Client: An aspartate stands out in a loop of my target, a gammaproteobacterial integrase DNA-binding domain-containing protein. I want to improve a nanobody against that site.

The target sequence is: MPLTDTAIRNAKPADKARKQFDGGGLYLEVAPSGGKWWRLKYRYGGKEKRLSLGVYPDVPLKDARERRDEARKLLANDIDPSEHRQAQKAAKEDRVANSFEAGAKVTSLHENRSA

The starting nanobody is: QVQLVESGGGLVQAGGSLRLSCAASGSISSINVMGWYRQAPGKQRELVATISSSGSTNYADSVKGRFTISRDNAKNTVYLQMNSLKPEDTAVYYCRHIEFPRRGLLDYWGQGTQVTVSS

In silico complex, binder last:
């Protein structure tokens, strides 16, 4: 059952963490402290994994769904979304350390599907 | 630009072993994923195994325990050790290299190498 903005705003903490699922593996985790975190439950390499997608309300429902959809596109390409995030984080740190360099070369071979 | 060259395919008896190699050349990002896919006649291309530049692996269920993917980051080369081969493993094997620019994915494929497993 998909979440609504009203359900998210009115979600109350309990003694244990609560999960409220939106679909496609996306859920809102409500901590006993009252924090509301977006997470993605997914499988990769035969293992069940979780990915943090941000904190409500800084990341609203629409943005959390977009982040889920991007992660699911990576999964469809056999890429672990958590490793992709680590790679992007490492690249951002390199850009700061190497502020004089142009971005990495990007090839036009995206449509090369030759087998 | 990245170019991929596969090698190591051939004819082998059932129960035998082969090792595939795929060397990536050109402008290679240090953060990438490499892997092997295969396509048997009349079937769609399917995942065999992937390995990230950090060493994380993923295997298709049909090859777990028999195939091992590894890589040498200094040589930008990925390997597939295929043991206990079965006739069902007969296919063209393709190397895949994926890079992560700021936007989208850069996806490169090799030309393929034939693996034939006779009974």
């Amino acid at each position: 059952m998909p979440l609504t903005d009203t359900a998210i705003r009115n979600a109350k903490p309990a003694d244990k963490a609560r999960k409220q699922f939106d679909g496609g593996g996306l859920y809102l985790e409500v901590a006993p402290s009252g924090g509301k975190w977006w997470r993605l439950k997914y499988r990769y390499g035969g293992k069940e994994k979780r990915l943090s997608l941000g904190v409500y309300p800084d990341v609203p429902l629409k943005d959390a769904r977009e982040r889920r959809d991007e992660a699911r596109k990576l999964l469809a390409n056999d890429i672990d979304p958590s490793e992709h995030r680590q790679a992007q984080k490492a690249a951002k740190e390199d850009r700061v350390a190497n502020s004089f360099e142009a971005g990495a070369k990007v090839t036009s071979l995206h449509e090369n599907r030759s087998a | 630009q990245v170019q991929l060259v596969e090698s190591g395919g051939g004819l082998v008896q059932a129960g035998g072993s082969l090792r595939l190699s795929c060397a990536a050349s050109g402008s290679i990002s240090s953060i990438n994923v490499m892997g092997w896919y295969r396509q048997a006649p009349g079937k769609q291309r399917e995942l065999v195994a992937t390995i990230s530049s950090s060493g994380s692996t993923n295997y298709a269920d049909s090859v777990k325990g028999r195939f091992t993917i590894s890589r040498d980051n200094a040589k930008n080369t990925v390997y597939l050790q295929m043991n206990s081969l079965k006739p069902e493993d007969t296919a063209v094997y393709y190397c895949r290299h994926i890079e992560f620019p700021r936007r989208g994915l850069l996806d490169y494929w090799g030309q393929g190498t034939q693996v034939t497993v006779s009974s």

How do they meet?

Consultant: Every structure and binding outcome here is a prediction, with no measured affinity behind it. Numbering each chain sequentially, your aspartate is D78, which touches the nanobody's framework residues Y37 and L47. CDR2 meets the target's Y44, G45 and E83, while CDR3 covers N77, I79 and H84. Each candidate is compared with the parent sequence, the best design so far.

Client: What does Y108S do in CDR3?

Consultant: It ranks lower, and no reliable pose emerges. Y108 has no lasting contact with the target, so contacts don't explain this. Its ring may support the CDR3 loop.

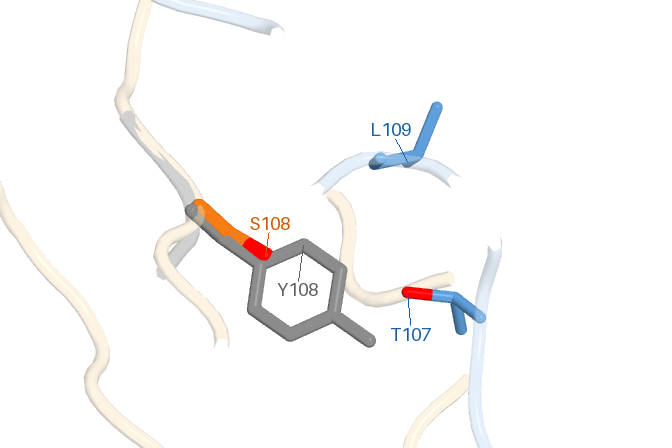
Y108S near target T107 and L109, with the old side chain gray, the new one orange and target residues blue. These views use one predicted model apiece and draw its polar contacts as dashes; the description keeps to bonds found in a majority of the models.

Client: And L105F, in the same loop?

Consultant: Predicted affinity increases. Leucine rests against the target's N77 and I79, and phenylalanine also reaches L74, suggesting that the larger ring covers this partly hydrophobic patch better. The pose shifts, and the binder's G104 backbone gains a hydrogen bond to H84. F105 joins the parent sequence.

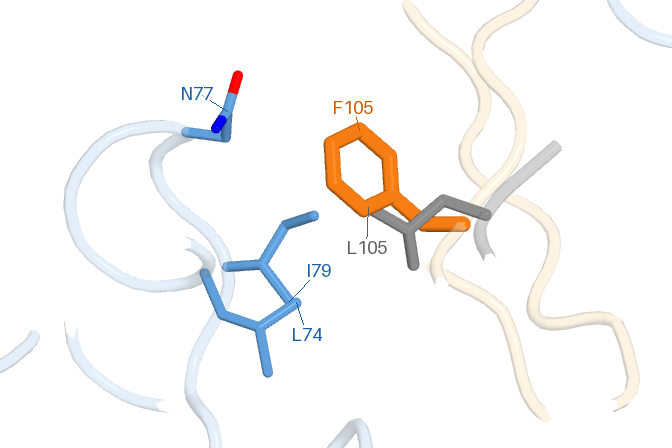
L105F with target L74, N77 and I79.

Client: What about S52Y in CDR2?

Consultant: The modelled interface improves, so Y52 is carried forward. Serine only touches the target's E83. Tyrosine keeps that contact and hydrogen-bonds to Y44 and the D80 backbone, probably because its long ring delivers a hydroxyl where serine cannot reach. In the adjusted pose, the binder's Y37 no longer packs against D78.

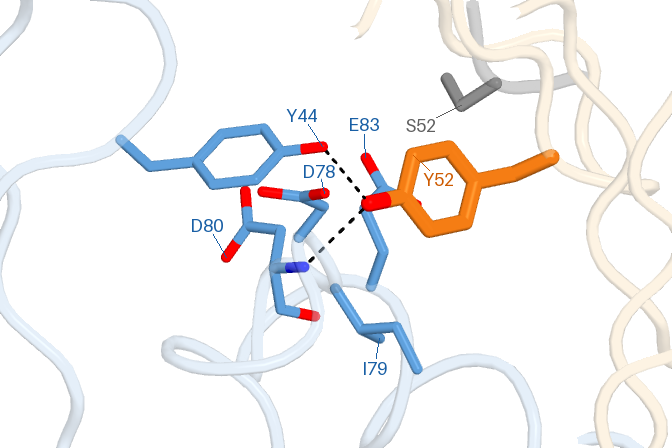
S52Y with target Y44, D80 and E83.

Client: How does S56K fare, further along CDR2?

Consultant: Computed binding is about unchanged, and serine stays. Lysine might seem suited to the acidic E83, but it merely lies against it, whereas serine forms a hydrogen bond. The binder's S54 also loses its bond to E83, while F100 gains contact with L74, perhaps compensating.

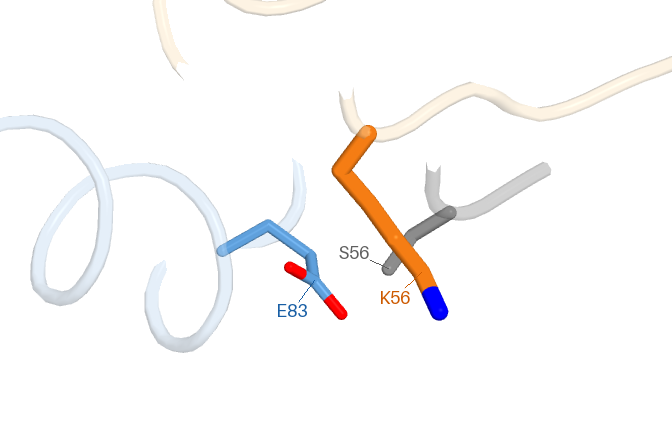
S56K beside target E83.

Client: Suppose we make Y52I?

Consultant: It ranks far lower, with no dependable pose. Isoleucine's side chain cannot reproduce tyrosine's hydrogen bonds to Y44 and D80, a likely part of the cost.

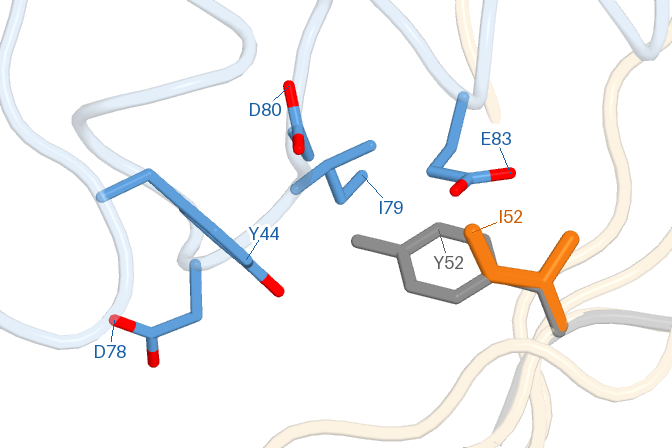
Y52I near target Y44, D80 and E83.

Client: And Y52M?

Consultant: Computed binding goes down. Methionine still touches E83, but the bonds to Y44 and D80 disappear, as does S54's bond to E83. Y37 regains its packing against D78, yet a flexible nonpolar chain seems a poor substitute for tyrosine.

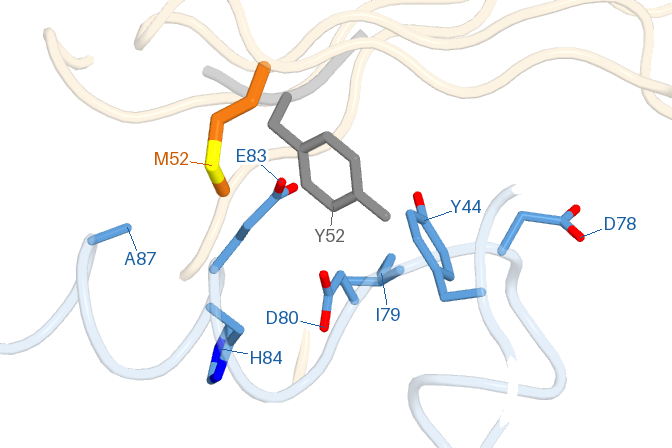
Y52M with target Y44, D80 and E83.

Client: What happens with Y52V?

Consultant: Predicted affinity decreases sharply. Valine retains only the E83 contact, and as the nanobody moves, both S54 and S56 lose their bonds to that glutamate. A short, branched side chain may leave CDR2 badly seated.

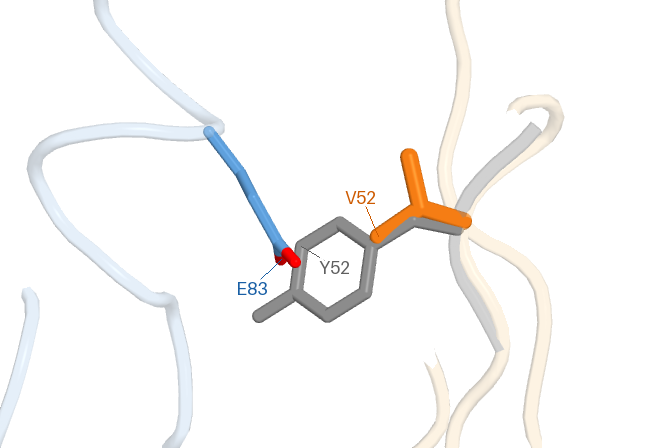
Y52V beside target E83.

Client: How does Y52H compare?

Consultant: It ranks about level, so tyrosine remains. Histidine trades tyrosine's contacts for a hydrogen bond to the target's H84. The binder's V33 now touches I79 and F100 touches L74, while S54 loses its bond to E83 and R96 its bond to the N77 backbone. A polar ring apparently permits another arrangement in this parent sequence.

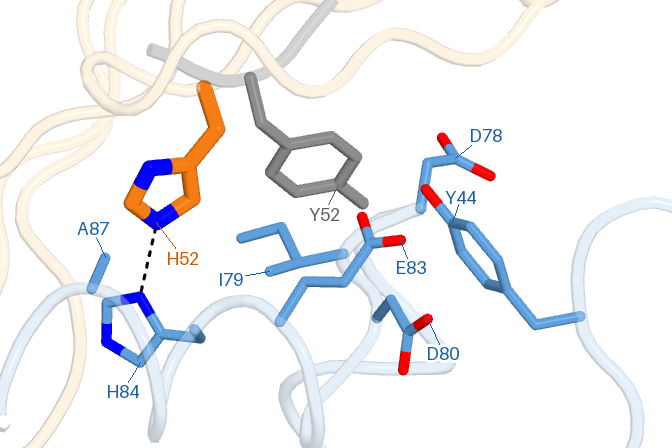
Y52H with target Y44, D80, E83 and H84.

Client: In CDR1, what does V33Q do?

Consultant: This mutation is predicted to strengthen binding, and we keep it. Valine makes no steady contact, whereas the longer glutamine hydrogen-bonds to the target's D78 backbone. Its amide seems well suited to that loop's exposed main chain. Y37 also settles back against D78.

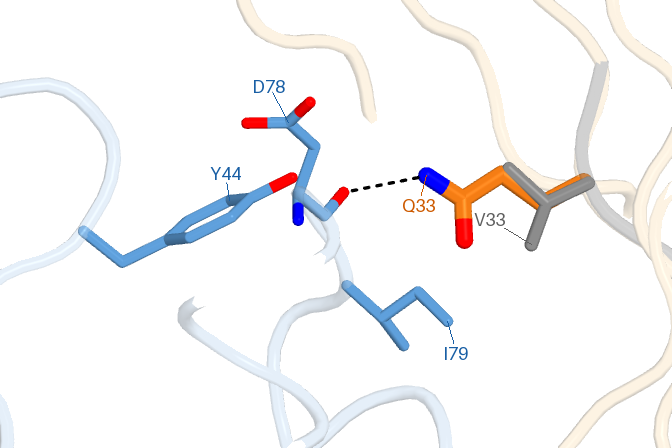
V33Q with target Y44, D78 and I79.

Client: And R96T, at the base of CDR3?

Consultant: The candidate ranks far lower and has no trustworthy pose. Arginine hydrogen-bonds to the target's N77 backbone, and threonine is probably too short to replace it.

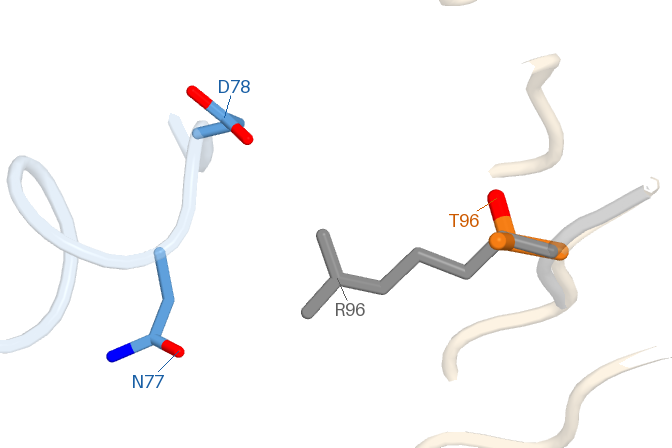
R96T near target N77 and D78.

Client: What about R103Y in CDR3?

Consultant: Predicted affinity holds roughly steady, and the parent sequence stands. Arginine only grazes the target's Q88, and tyrosine finds no consistent partner. The binder's R102 loses contact with the target's R95, but little seems to depend on position 103.

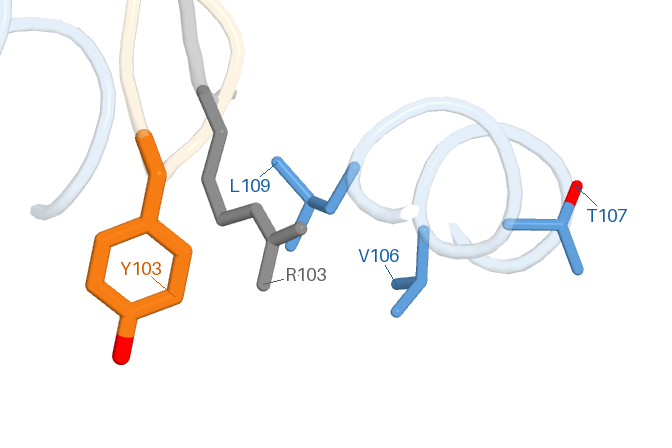
R103Y near target V106, T107 and L109.

Client: And its neighbor, R102H?

Consultant: The modelled interface deteriorates. Arginine lies against the target's R95 despite their like charges, while histidine touches the target's K105 instead. Relieving that repulsion might be expected to help, so the contacts leave this result unexplained.

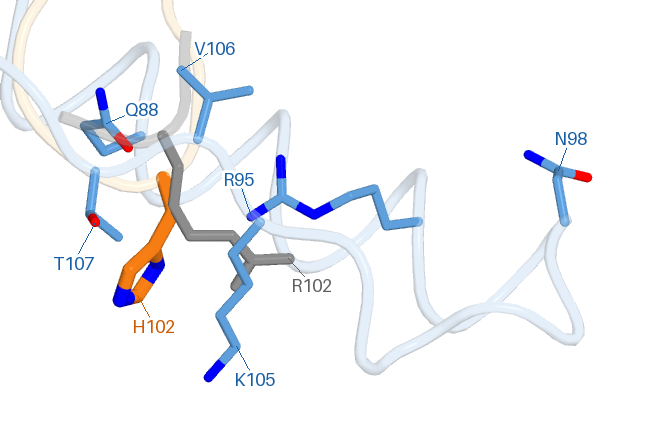
R102H with target R95 and K105.

Client: How does S56K behave now that Q33 is present?

Consultant: Here it is predicted to weaken binding. Lysine replaces serine's hydrogen bond to E83 with a salt bridge, but the pose shifts. Q33 loses its bond to the D78 backbone, and Y52 its bonds to Y44 and D80. Accommodating the long side chain seems to cost more than the charge pair returns.

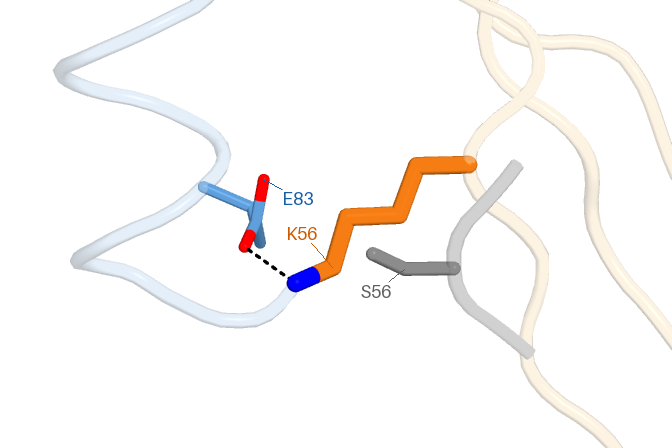
S56K with target E83.

Client: What does F100T do in CDR3?

Consultant: Computed binding goes down steeply. Phenylalanine spans the target's I79, H84 and A87, while threonine touches only H84 and Q88. The binder's N32 picks up A87, but I31 leaves A87 and A90, and L47 leaves D78. The ring probably supplies hydrophobic coverage that threonine cannot.

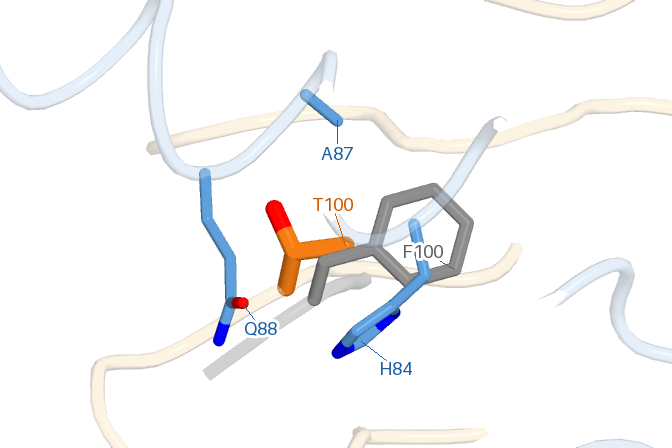
F100T with target H84, A87 and Q88.

Client: And N58M in CDR2?

Consultant: It ranks higher and becomes the parent sequence. Asparagine here touches the target's Y44, and methionine lies across both Y44 and G45, plausibly a better nonpolar match for that ring and turn. Y52 gains packing against D80 and the F100 backbone bonds to Q88, although I31 leaves A87 and A90, and R102 leaves R95.

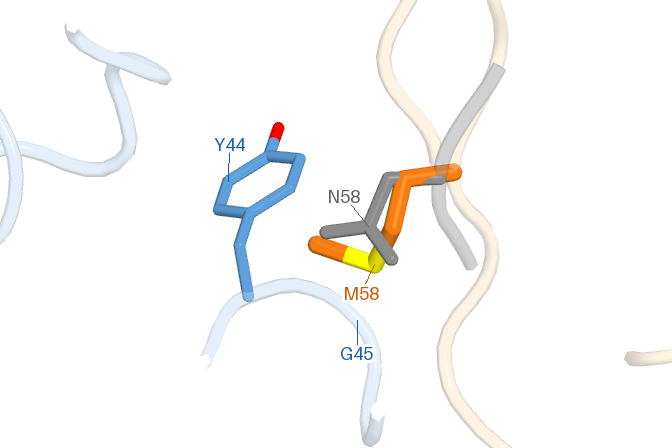
N58M with target Y44 and G45.

Client: What about S54D, also in CDR2?

Consultant: There is a large decrease in predicted affinity. Serine hydrogen-bonds to the target's E83, whereas aspartate only brushes Q86, probably repelled by the glutamate. CDR1 finds new contacts with A90, A91 and D94, but Q33 and L47 lose D78, and Y52 loses its bond to Y44.

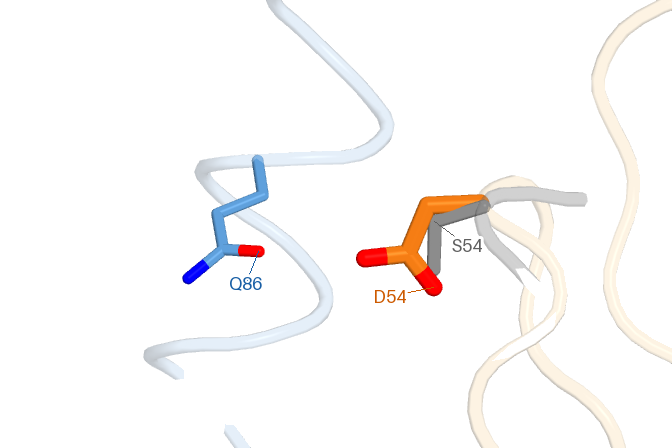
S54D near target Q86.

Client: How does Y52H fare with Q33 and M58 in place?

Consultant: It ranks lower in this setting. Histidine touches only E83, giving up tyrosine's packing and hydrogen bonds with Y44 and D80. The F100 backbone also loses its bond to Q88, though I31, M58 and R96 gain contacts. Tyrosine is more extensively engaged in this parent sequence, which may be why histidine no longer matches it.

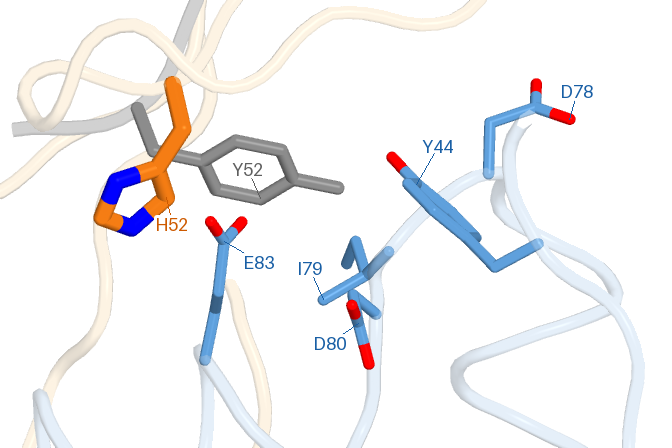
Y52H with target Y44, D80 and E83.

Client: And F100W?

Consultant: The modelled interface deteriorates greatly. Tryptophan keeps phenylalanine's contacts and adds E83, and the binder's R96 gains a salt bridge to D78. However, Y52 stops packing against Y44, and G104 loses its backbone bond to H84. The bulkier ring may strain the fit, though the contacts hardly explain so large a drop.

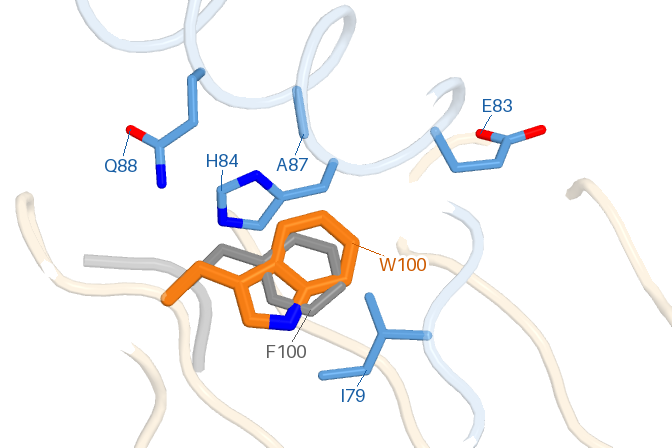
F100W with target I79, E83, H84, A87 and Q88.

Client: Which design is best overall?

Consultant: The one combining V33Q, S52Y, N58M and L105F. It ranks far higher than the start, and its interface is predicted with confidence.

Its sequence is: QVQLVESGGGLVQAGGSLRLSCAASGSISSINQMGWYRQAPGKQRELVATIYSSGSTMYADSVKGRFTISRDNAKNTVYLQMNSLKPEDTAVYYCRHIEFPRRGFLDYWGQGTQVTVSS

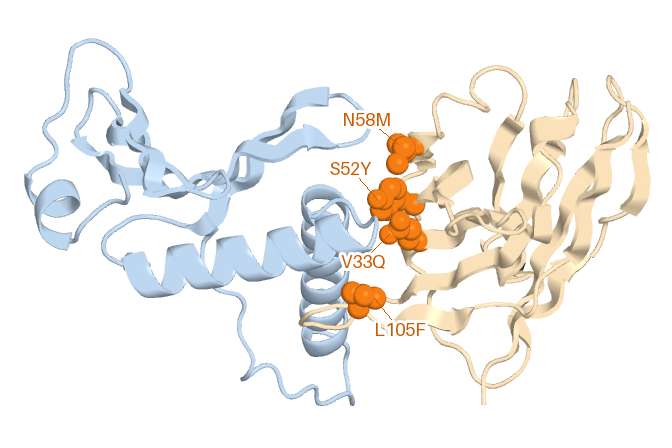
The final complex, with the target pale blue, the nanobody pale orange and the mutated side chains as orange spheres.

Client: What does this target want from a binder?

Consultant: The predictions favor hydrogen bonds to the backbone of the target's N77 to D80 loop, supplied by long polar side chains: the binder's Q33, Y52 and R96. Framework Y37 and L47 flank D78. They favor nonpolar cover around that loop, with the binder's I98, F100 and F105 over I79, and M58 over Y44 and G45. At the target's E83, they favor small neutral hydrogen-bond donors, the binder's S54 and S56.

On the binder, they argue against aliphatic residues at 52, aspartate at 54 and threonine at 96, and lysine at 56 brings no benefit. Position 100 prefers phenylalanine to both the smaller threonine and the larger tryptophan. R102 and Y108 are also worth keeping, even though their contacts don't show why.